Sequence edits in a minibinder against an MIP18 family-like protein

The target is an MIP18 family-like domain-containing protein from Aerococcaceae.

Target sequence: MSEENFTDLSKFEDLKLMDEALYEECIQALEQVIDPELGIDIVNLGLIYDLLYDGEGHLLIKMTLTTMGCPLQDVLMESAAIALDDVDTIKEMKIDLVWVPAWTTKRLSRYARIALGIR

Starting binder: SAAELVREFEEFVRRNAKSSREAERLNREFERRTGLKGAQPAIYQKKGRLVYFVEFPEEVLRRLEQ

Structure prediction before any mutation:
Amino acid sequence: MSEENFTDLSKFEDLKLMDEALYEECIQALEQVIDPELGIDIVNLGLIYDLLYDGEGHLLIKMTLTTMGCPLQDVLMESAAIALDDVDTIKEMKIDLVWVPAWTTKRLSRYARIALGIR
Amino acid sequence: SAAELVREFEEFVRRNAKSSREAERLNREFERRTGLKGAQPAIYQKKGRLVYFVEFPEEVLRRLEQ
């Protein structure tokens, strides 16, 4: 169907290493996606595991949630997709929800730790 | 075969799910009815159009084809 560009992953590499400016643009877009229970964006929460890019406008995002079965799954995944739609270089994207490695508070940014009161 | 059933189910979800939660609900029903597990939710997006689906890892599909 429409996700054909994501069946062969051999062309996908770390976006930051391939194109740091595009990486920063994608990060800025994803920082607009706020977890409504925590009040913190999904980047600072450490929910974005990988941004992989094929050099041809196709972005693969590996993303997690703080717990399996989170009721915010739809909200966060859909918001991330919508936010990235504003990045013109990205023609297509796929967001994979992954559980390995399991998320822990070690993934929180310093900003997020302070905001949540976690050392 | 089980592999054919999985591929047909994946296509059904792609055509019909209106949210990631609905795709996951359909997958839980599929798991309950068939015992086949391992699918993971995903979203595909092109030009603002979202497709919600579940995807069995290739490793799982290979085992089912035996």

All structures and the effects of all edits are computed predictions, not measurements.

The first step makes Ala42Trp and Tyr52Arg in the binder, and predicted affinity falls sharply. Ala42, on the first strand, sits lightly against target Met77 and Lys94 to Asp96, while Tyr52, on the second, packs against and hydrogen-bonds to target Glu78. The variant cannot be placed reliably, so crowding by tryptophan and loss of the tyrosine ring are only possible causes.

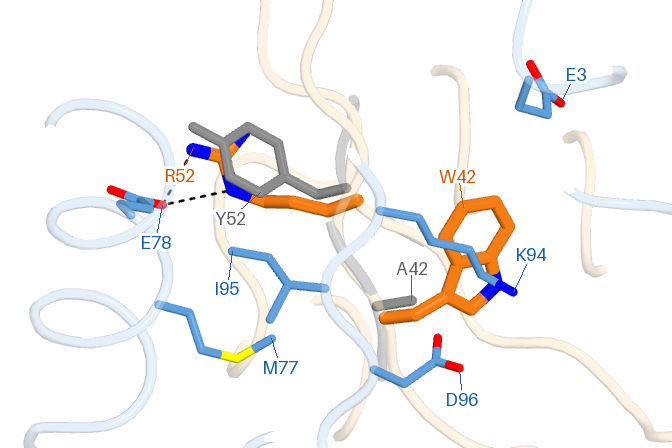
Ala42Trp and Tyr52Arg near target Met77, Glu78 and Lys94, with old side chains gray, new ones orange and target residues blue. Each close-up shows one of several predicted models, with close polar atoms joined by dashes; the text goes by what most predictions agree on, which may be fewer bonds.

Step 2 applies Arg14His, Arg21Tyr, Ile43Asp and Lys46Asn to the starting design and comes out far behind in the prediction. No dependable complex emerges. The edits remove side chains that formed salt bridges with target Glu3 and Glu92, and put an acid where Ile43 lay against target Met77 and Glu78, plausibly a poor match for this acidic surface.

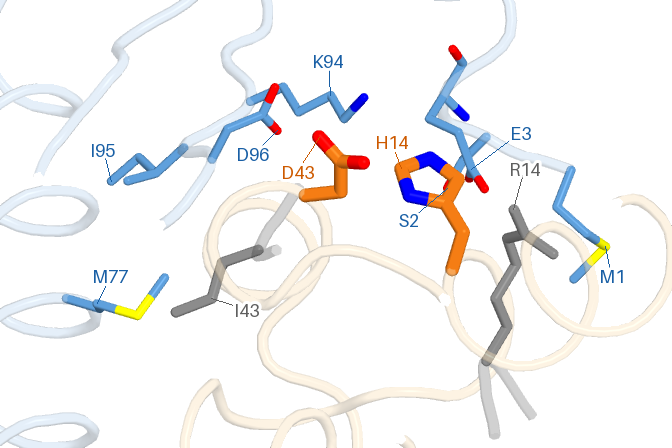
Arg14His and Ile43Asp, laid onto the earlier pose, near target Glu3, Met77 and Ile95.

In step 3, Arg14Leu, Arg21Pro, Ala42Ser and Leu50Lys give a predicted loss. The binder's placement is uncertain, but leucine cannot keep the salt bridge to target Glu3, and proline may disturb the backbone hydrogen bond to target Asp74.

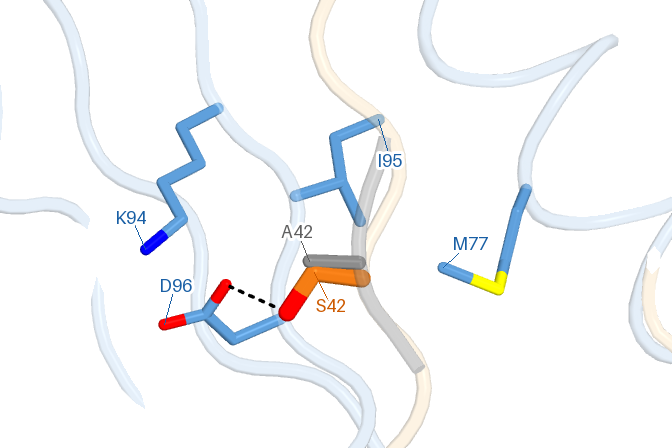
Ala42Ser beside target Met77, Lys94, Ile95 and Asp96.

Step 4 introduces Gln40His and Ala42Val, and predicted affinity rises. Both positions previously only grazed the target. His40 now rests against target Asp96 and hydrogen-bonds to the backbone of target Leu97, while Val42 meets target Lys94. Valine suits a strand and adds modest bulk, though either edit could carry the gain. This variant becomes the running best.

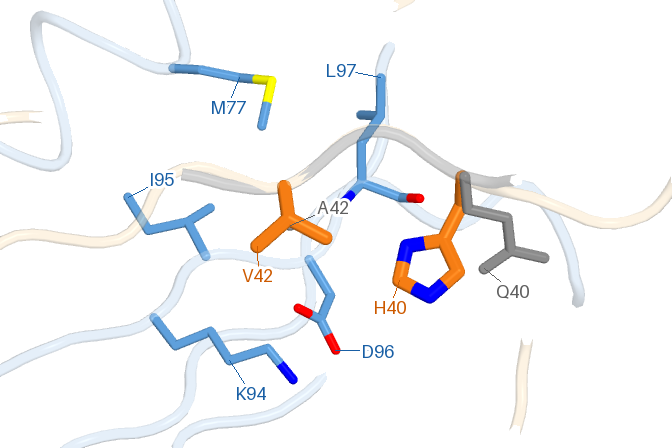
Gln40His and Ala42Val along target Lys94 to Leu97.

With Lys47Gln and Tyr52Arg in step 5, computed binding goes down steeply, and no reliable arrangement is found. Lys47 hardly reached target Lys91, so suspicion falls on Tyr52Arg, also present in step 1. An opposite charge apparently does not replace the ring against target Glu78.

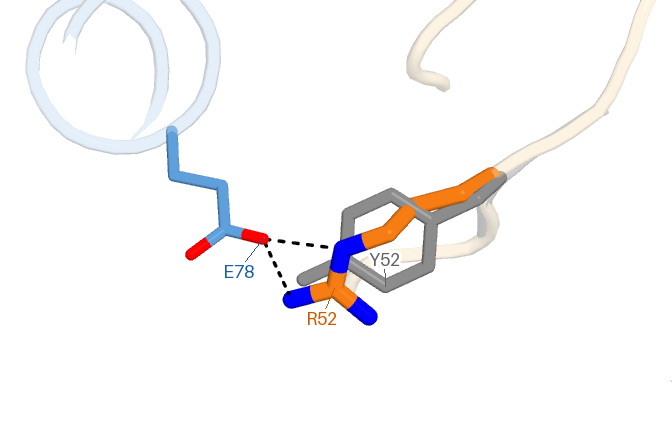
Tyr52Arg beside target Glu78.

Step 6, Leu5Glu with Gln45Met, yields a predicted gain. Met45 gives up a hydrogen bond to the backbone of target Ala81, but adds target Ile82 to its packing against Ala81, Asp85 and Met93. A flexible nonpolar chain probably suits this largely hydrophobic patch, while binder position 5 makes no lasting contact. Both edits are carried forward.

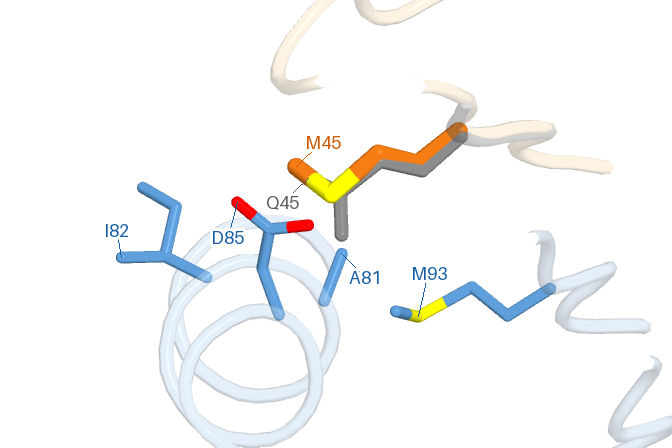
Gln45Met among target Ala81, Ile82, Asp85 and Met93.

After Ile43Asn and Tyr52Phe in step 7, predicted affinity is much lower. Asn43 keeps the backbone pairing with target Ile95 but no longer lies against target Glu78, and Phe52 lacks the hydroxyl that bonded to the same glutamate. Either lost contact could be responsible.

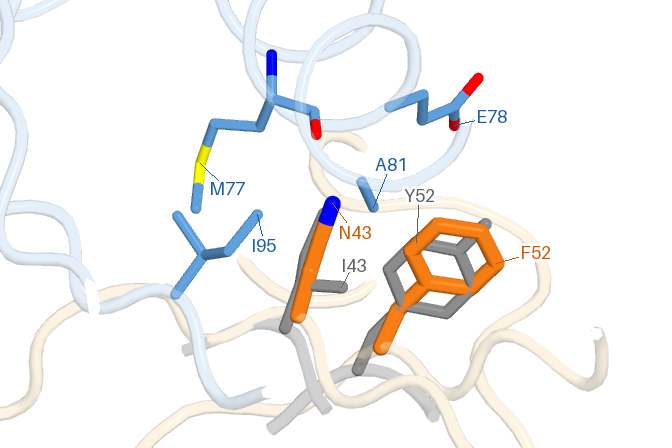
Ile43Asn and Tyr52Phe near target Met77, Glu78 and Ile95.

Step 8 combines Ser20Met, Leu36Ile and Lys46Glu for a large predicted loss. The new contacts cannot be determined. Lys46 had formed a salt bridge with target Glu92, so repulsion after the charge reversal is a reasonable, though unisolated, explanation.

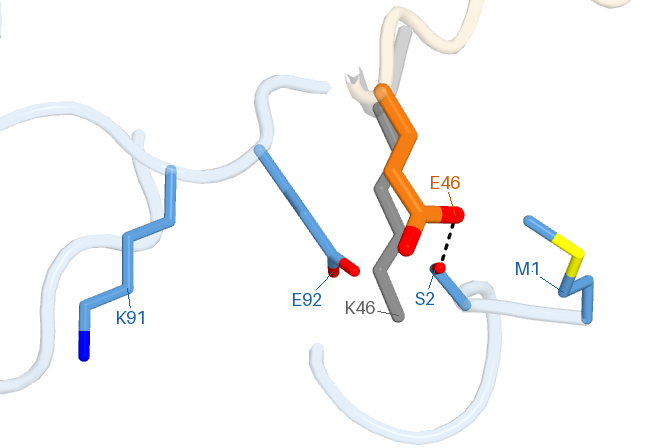
Lys46Glu near target Lys91 and Glu92.

His40Met and Tyr44Ser put step 9 far behind in the prediction. Tyr44 had nestled among target Ser2, Glu3, Phe6 and Glu92, whereas the small serine only bonds to Glu3 and touches Lys94. Met40 contacts target Val98 and Trp99 in place of Asp96, and binder Lys46 loses its salt bridge.

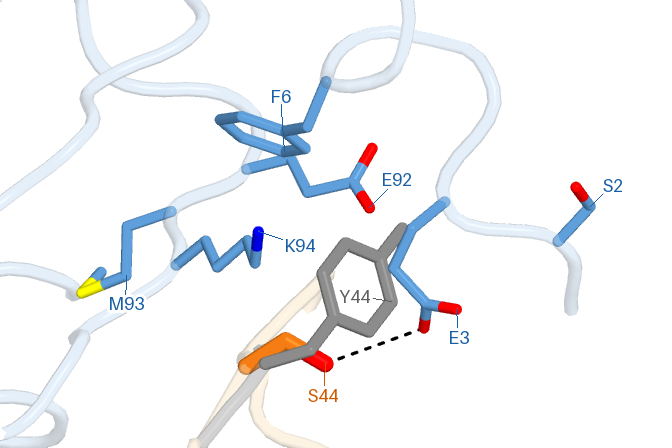
Tyr44Ser among target Glu3, Phe6, Glu92 and Lys94.

Step 10 makes Tyr44Glu and Glu55Ala, and predicted affinity falls. Glu44 brings a like charge close to target Glu92, and Ala55 gives up the salt bridge to target Lys94. Both replacements of Tyr44 lose contact with target Phe6, suggesting that the aromatic ring matters.

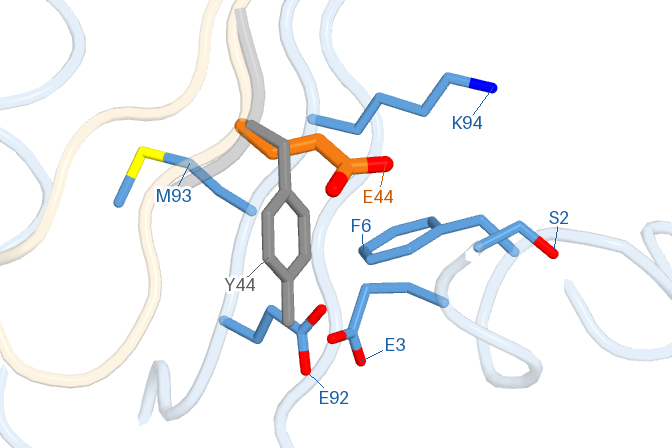
Tyr44Glu among target Phe6, Glu92 and Lys94.

In step 11, Glu24Asn and Met45Trp send computed binding sharply down. Asn24 loses the hydrogen bond to target Gln73. Trp45 contacts target Lys91 and Glu92 instead of Ala81 and Ile82, as though too large for the site methionine occupied.

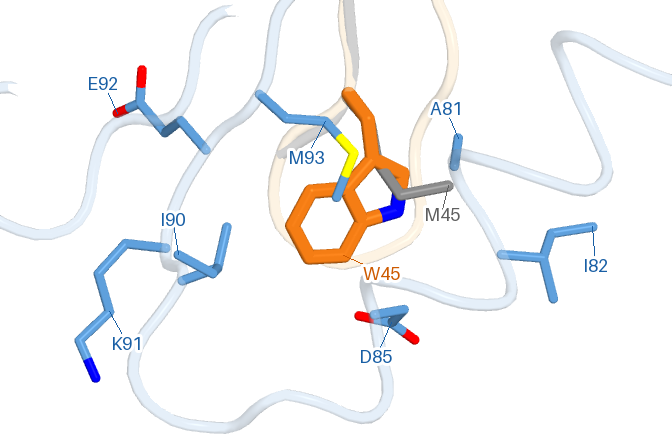
Met45Trp near target Ala81, Ile82, Lys91 and Glu92.

Step 12 brings Ser20Met, Glu24Ile, Phe56Tyr and Glu65Ala, and comes out ahead in the prediction. On the binder's second helix, hydrogen bonds give way to packing, with Met20 against target Asp74 and Ile24 against target Gln73. Binder Pro41 also gains contact with target Met77, while the other two edits make no persistent contact. All four enter the running best, which suggests that Ser20Met was not the main problem in step 8.

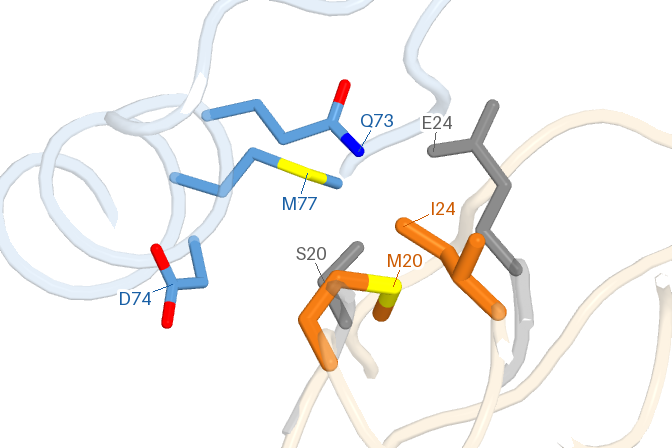
Ser20Met and Glu24Ile beside target Gln73, Asp74 and Met77.

For Val42His and Met45Gln in step 13, predicted affinity is far lower, and the complex is poorly defined. Histidine may fit less well than valine against target Lys94, and glutamine returns a polar group to the patch around target Ile82.

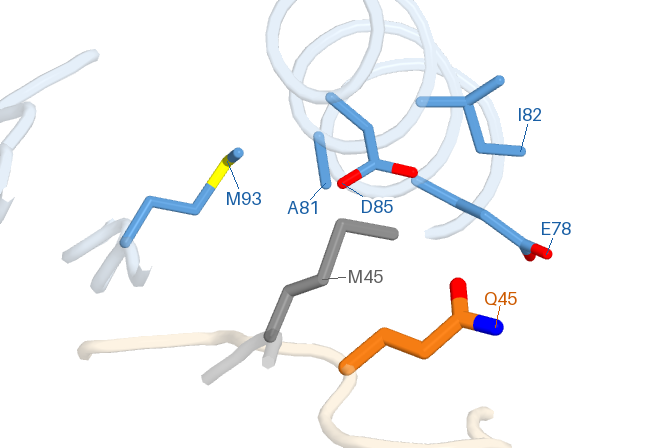
Met45Gln, laid onto the earlier pose, near target Ala81, Ile82 and Met93.

Step 14 pairs Val42Gln with Ile43Thr, and the predicted loss is large. No trustworthy placement results. Both edits make the first strand more polar, which may weaken its packing against target Lys94, Met77 and Glu78.

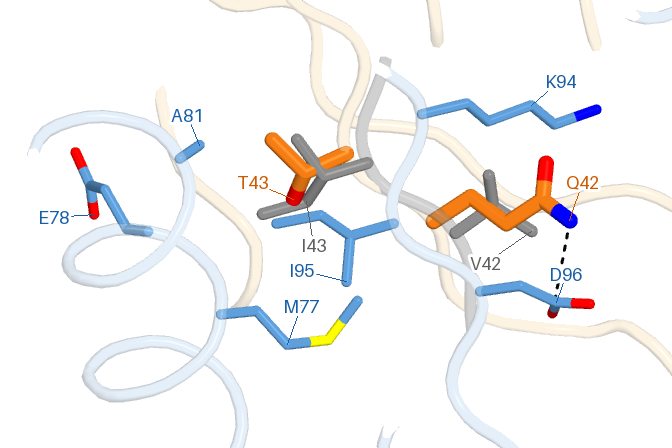
Val42Gln and Ile43Thr near target Met77, Glu78 and Lys94.

With Ile24Val, Lys37Phe and Phe53Ala in step 15, computed binding goes up. Val24 draws back from target Gln73, Ala53 no longer reaches target Glu3, and Phe37 has no stable target partner, so their own contacts do not explain the gain. Elsewhere, binder Arg21 and His40 gain hydrogen bonds to target Asp74 and Asp96, and Pro41 meets target Gln73. All three edits are kept.

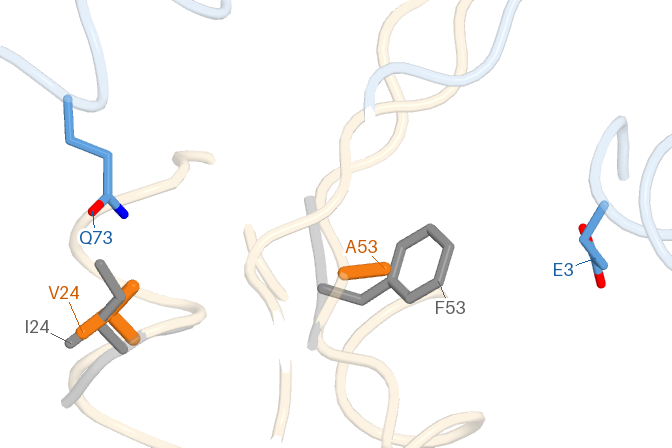
Ile24Val and Phe53Ala with target Gln73 and Glu3.

Step 16 makes Arg14Asp, Met20Phe, Arg21Ser and Gly48Ser, and predicted affinity falls steeply. The serines add hydrogen bonds to target Asp74 and Asp85, but the salt bridge to target Glu3 disappears. Phe20 covers target Gln73, Met77 and Leu97 while binder Pro41 loses its packing there, suggesting that the ring displaces it.

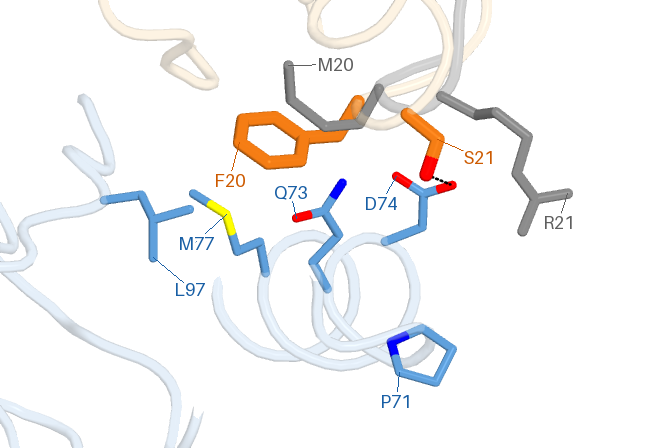
Met20Phe and Arg21Ser near target Gln73, Asp74, Met77 and Leu97.

Met20Val and Arg21Tyr, in step 17, leave predicted affinity about level. Val20 retains contact with target Asp74 and Met77 and adds Gln73, perhaps offsetting the backbone hydrogen bond to Asp74 that Tyr21 lacks. The running best is unchanged.

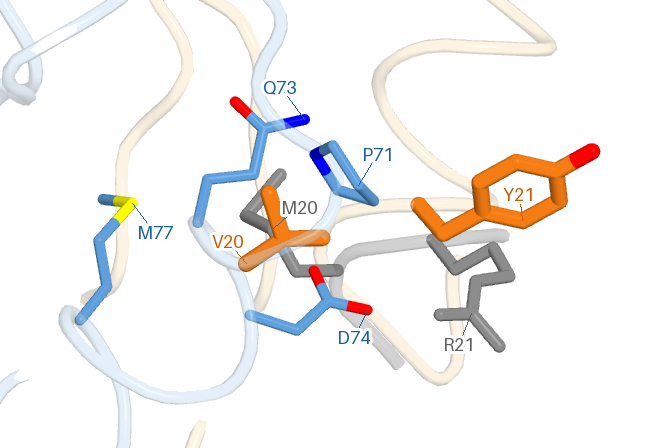
Met20Val and Arg21Tyr near target Gln73, Asp74 and Met77.

Step 18, Pro41Tyr with Val42His, comes out far behind in the prediction. Tyr41 keeps the backbone pairing with target Leu97 but none of proline's packing. His42 hydrogen-bonds to target Asp96, while binder His40 loses its bond to that residue and Glu55 its salt bridge to target Lys94.

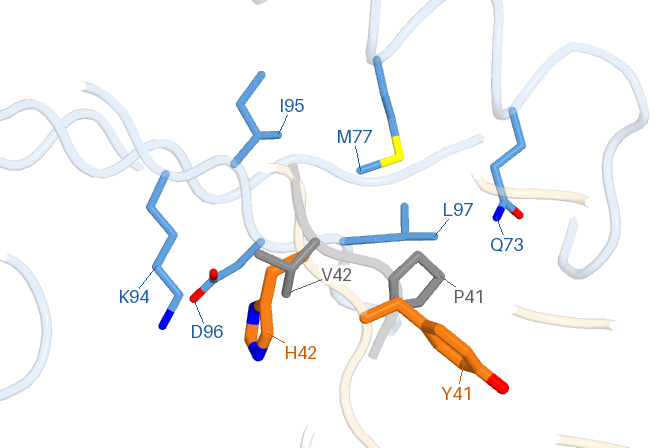
Pro41Tyr and Val42His near target Met77, Lys94, Asp96 and Leu97.

The overall best is the design from step 15, which accumulates the edits of steps 4, 6, 12 and 15. Its predicted affinity is far higher than that of the start, and its interface is modelled with confidence.

Final binder: SAAEEVREFEEFVRRNAKSMREAVRLNREFERRTGLFGAHPVIYMKKGRLVYAVEYPEEVLRRLAQ

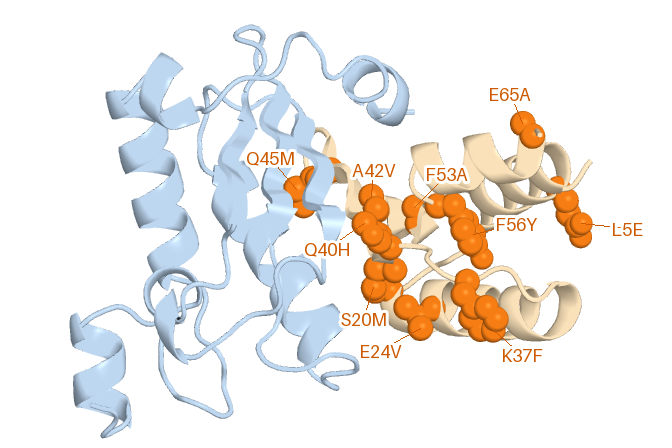
The final complex, with the target pale blue, the binder pale orange and side chains that differ from the start as orange spheres.

The predictions favor a binder strand whose positions 41, 43 and 45 pair through the backbone with target Leu97, Ile95 and Met93. Its preferred side chains are mostly nonpolar and moderate in size: proline at 41, valine at 42, isoleucine at 43 and methionine at 45, with tyrosine at 44 against target Phe6. Around this strand, the favored design matches binder Arg14, Lys46 and Glu55 to the opposite charges of target Glu3, Glu92 and Lys94, and bonds His40 and Tyr52 to target Asp96 and Glu78. Binder position 20 accommodates methionine or valine against target Asp74 and Met77.

Because the edits came in groups, these individual preferences are inferences. The predictions disfavor designs with bulky rings at binder positions 20, 41, 42 or 45, polar replacements at 42 or 43, loss of the tyrosine at 44 or 52, or acids facing target Glu3 and Glu92. Added hydrogen bonds do not appear to compensate when the strand loses its packing.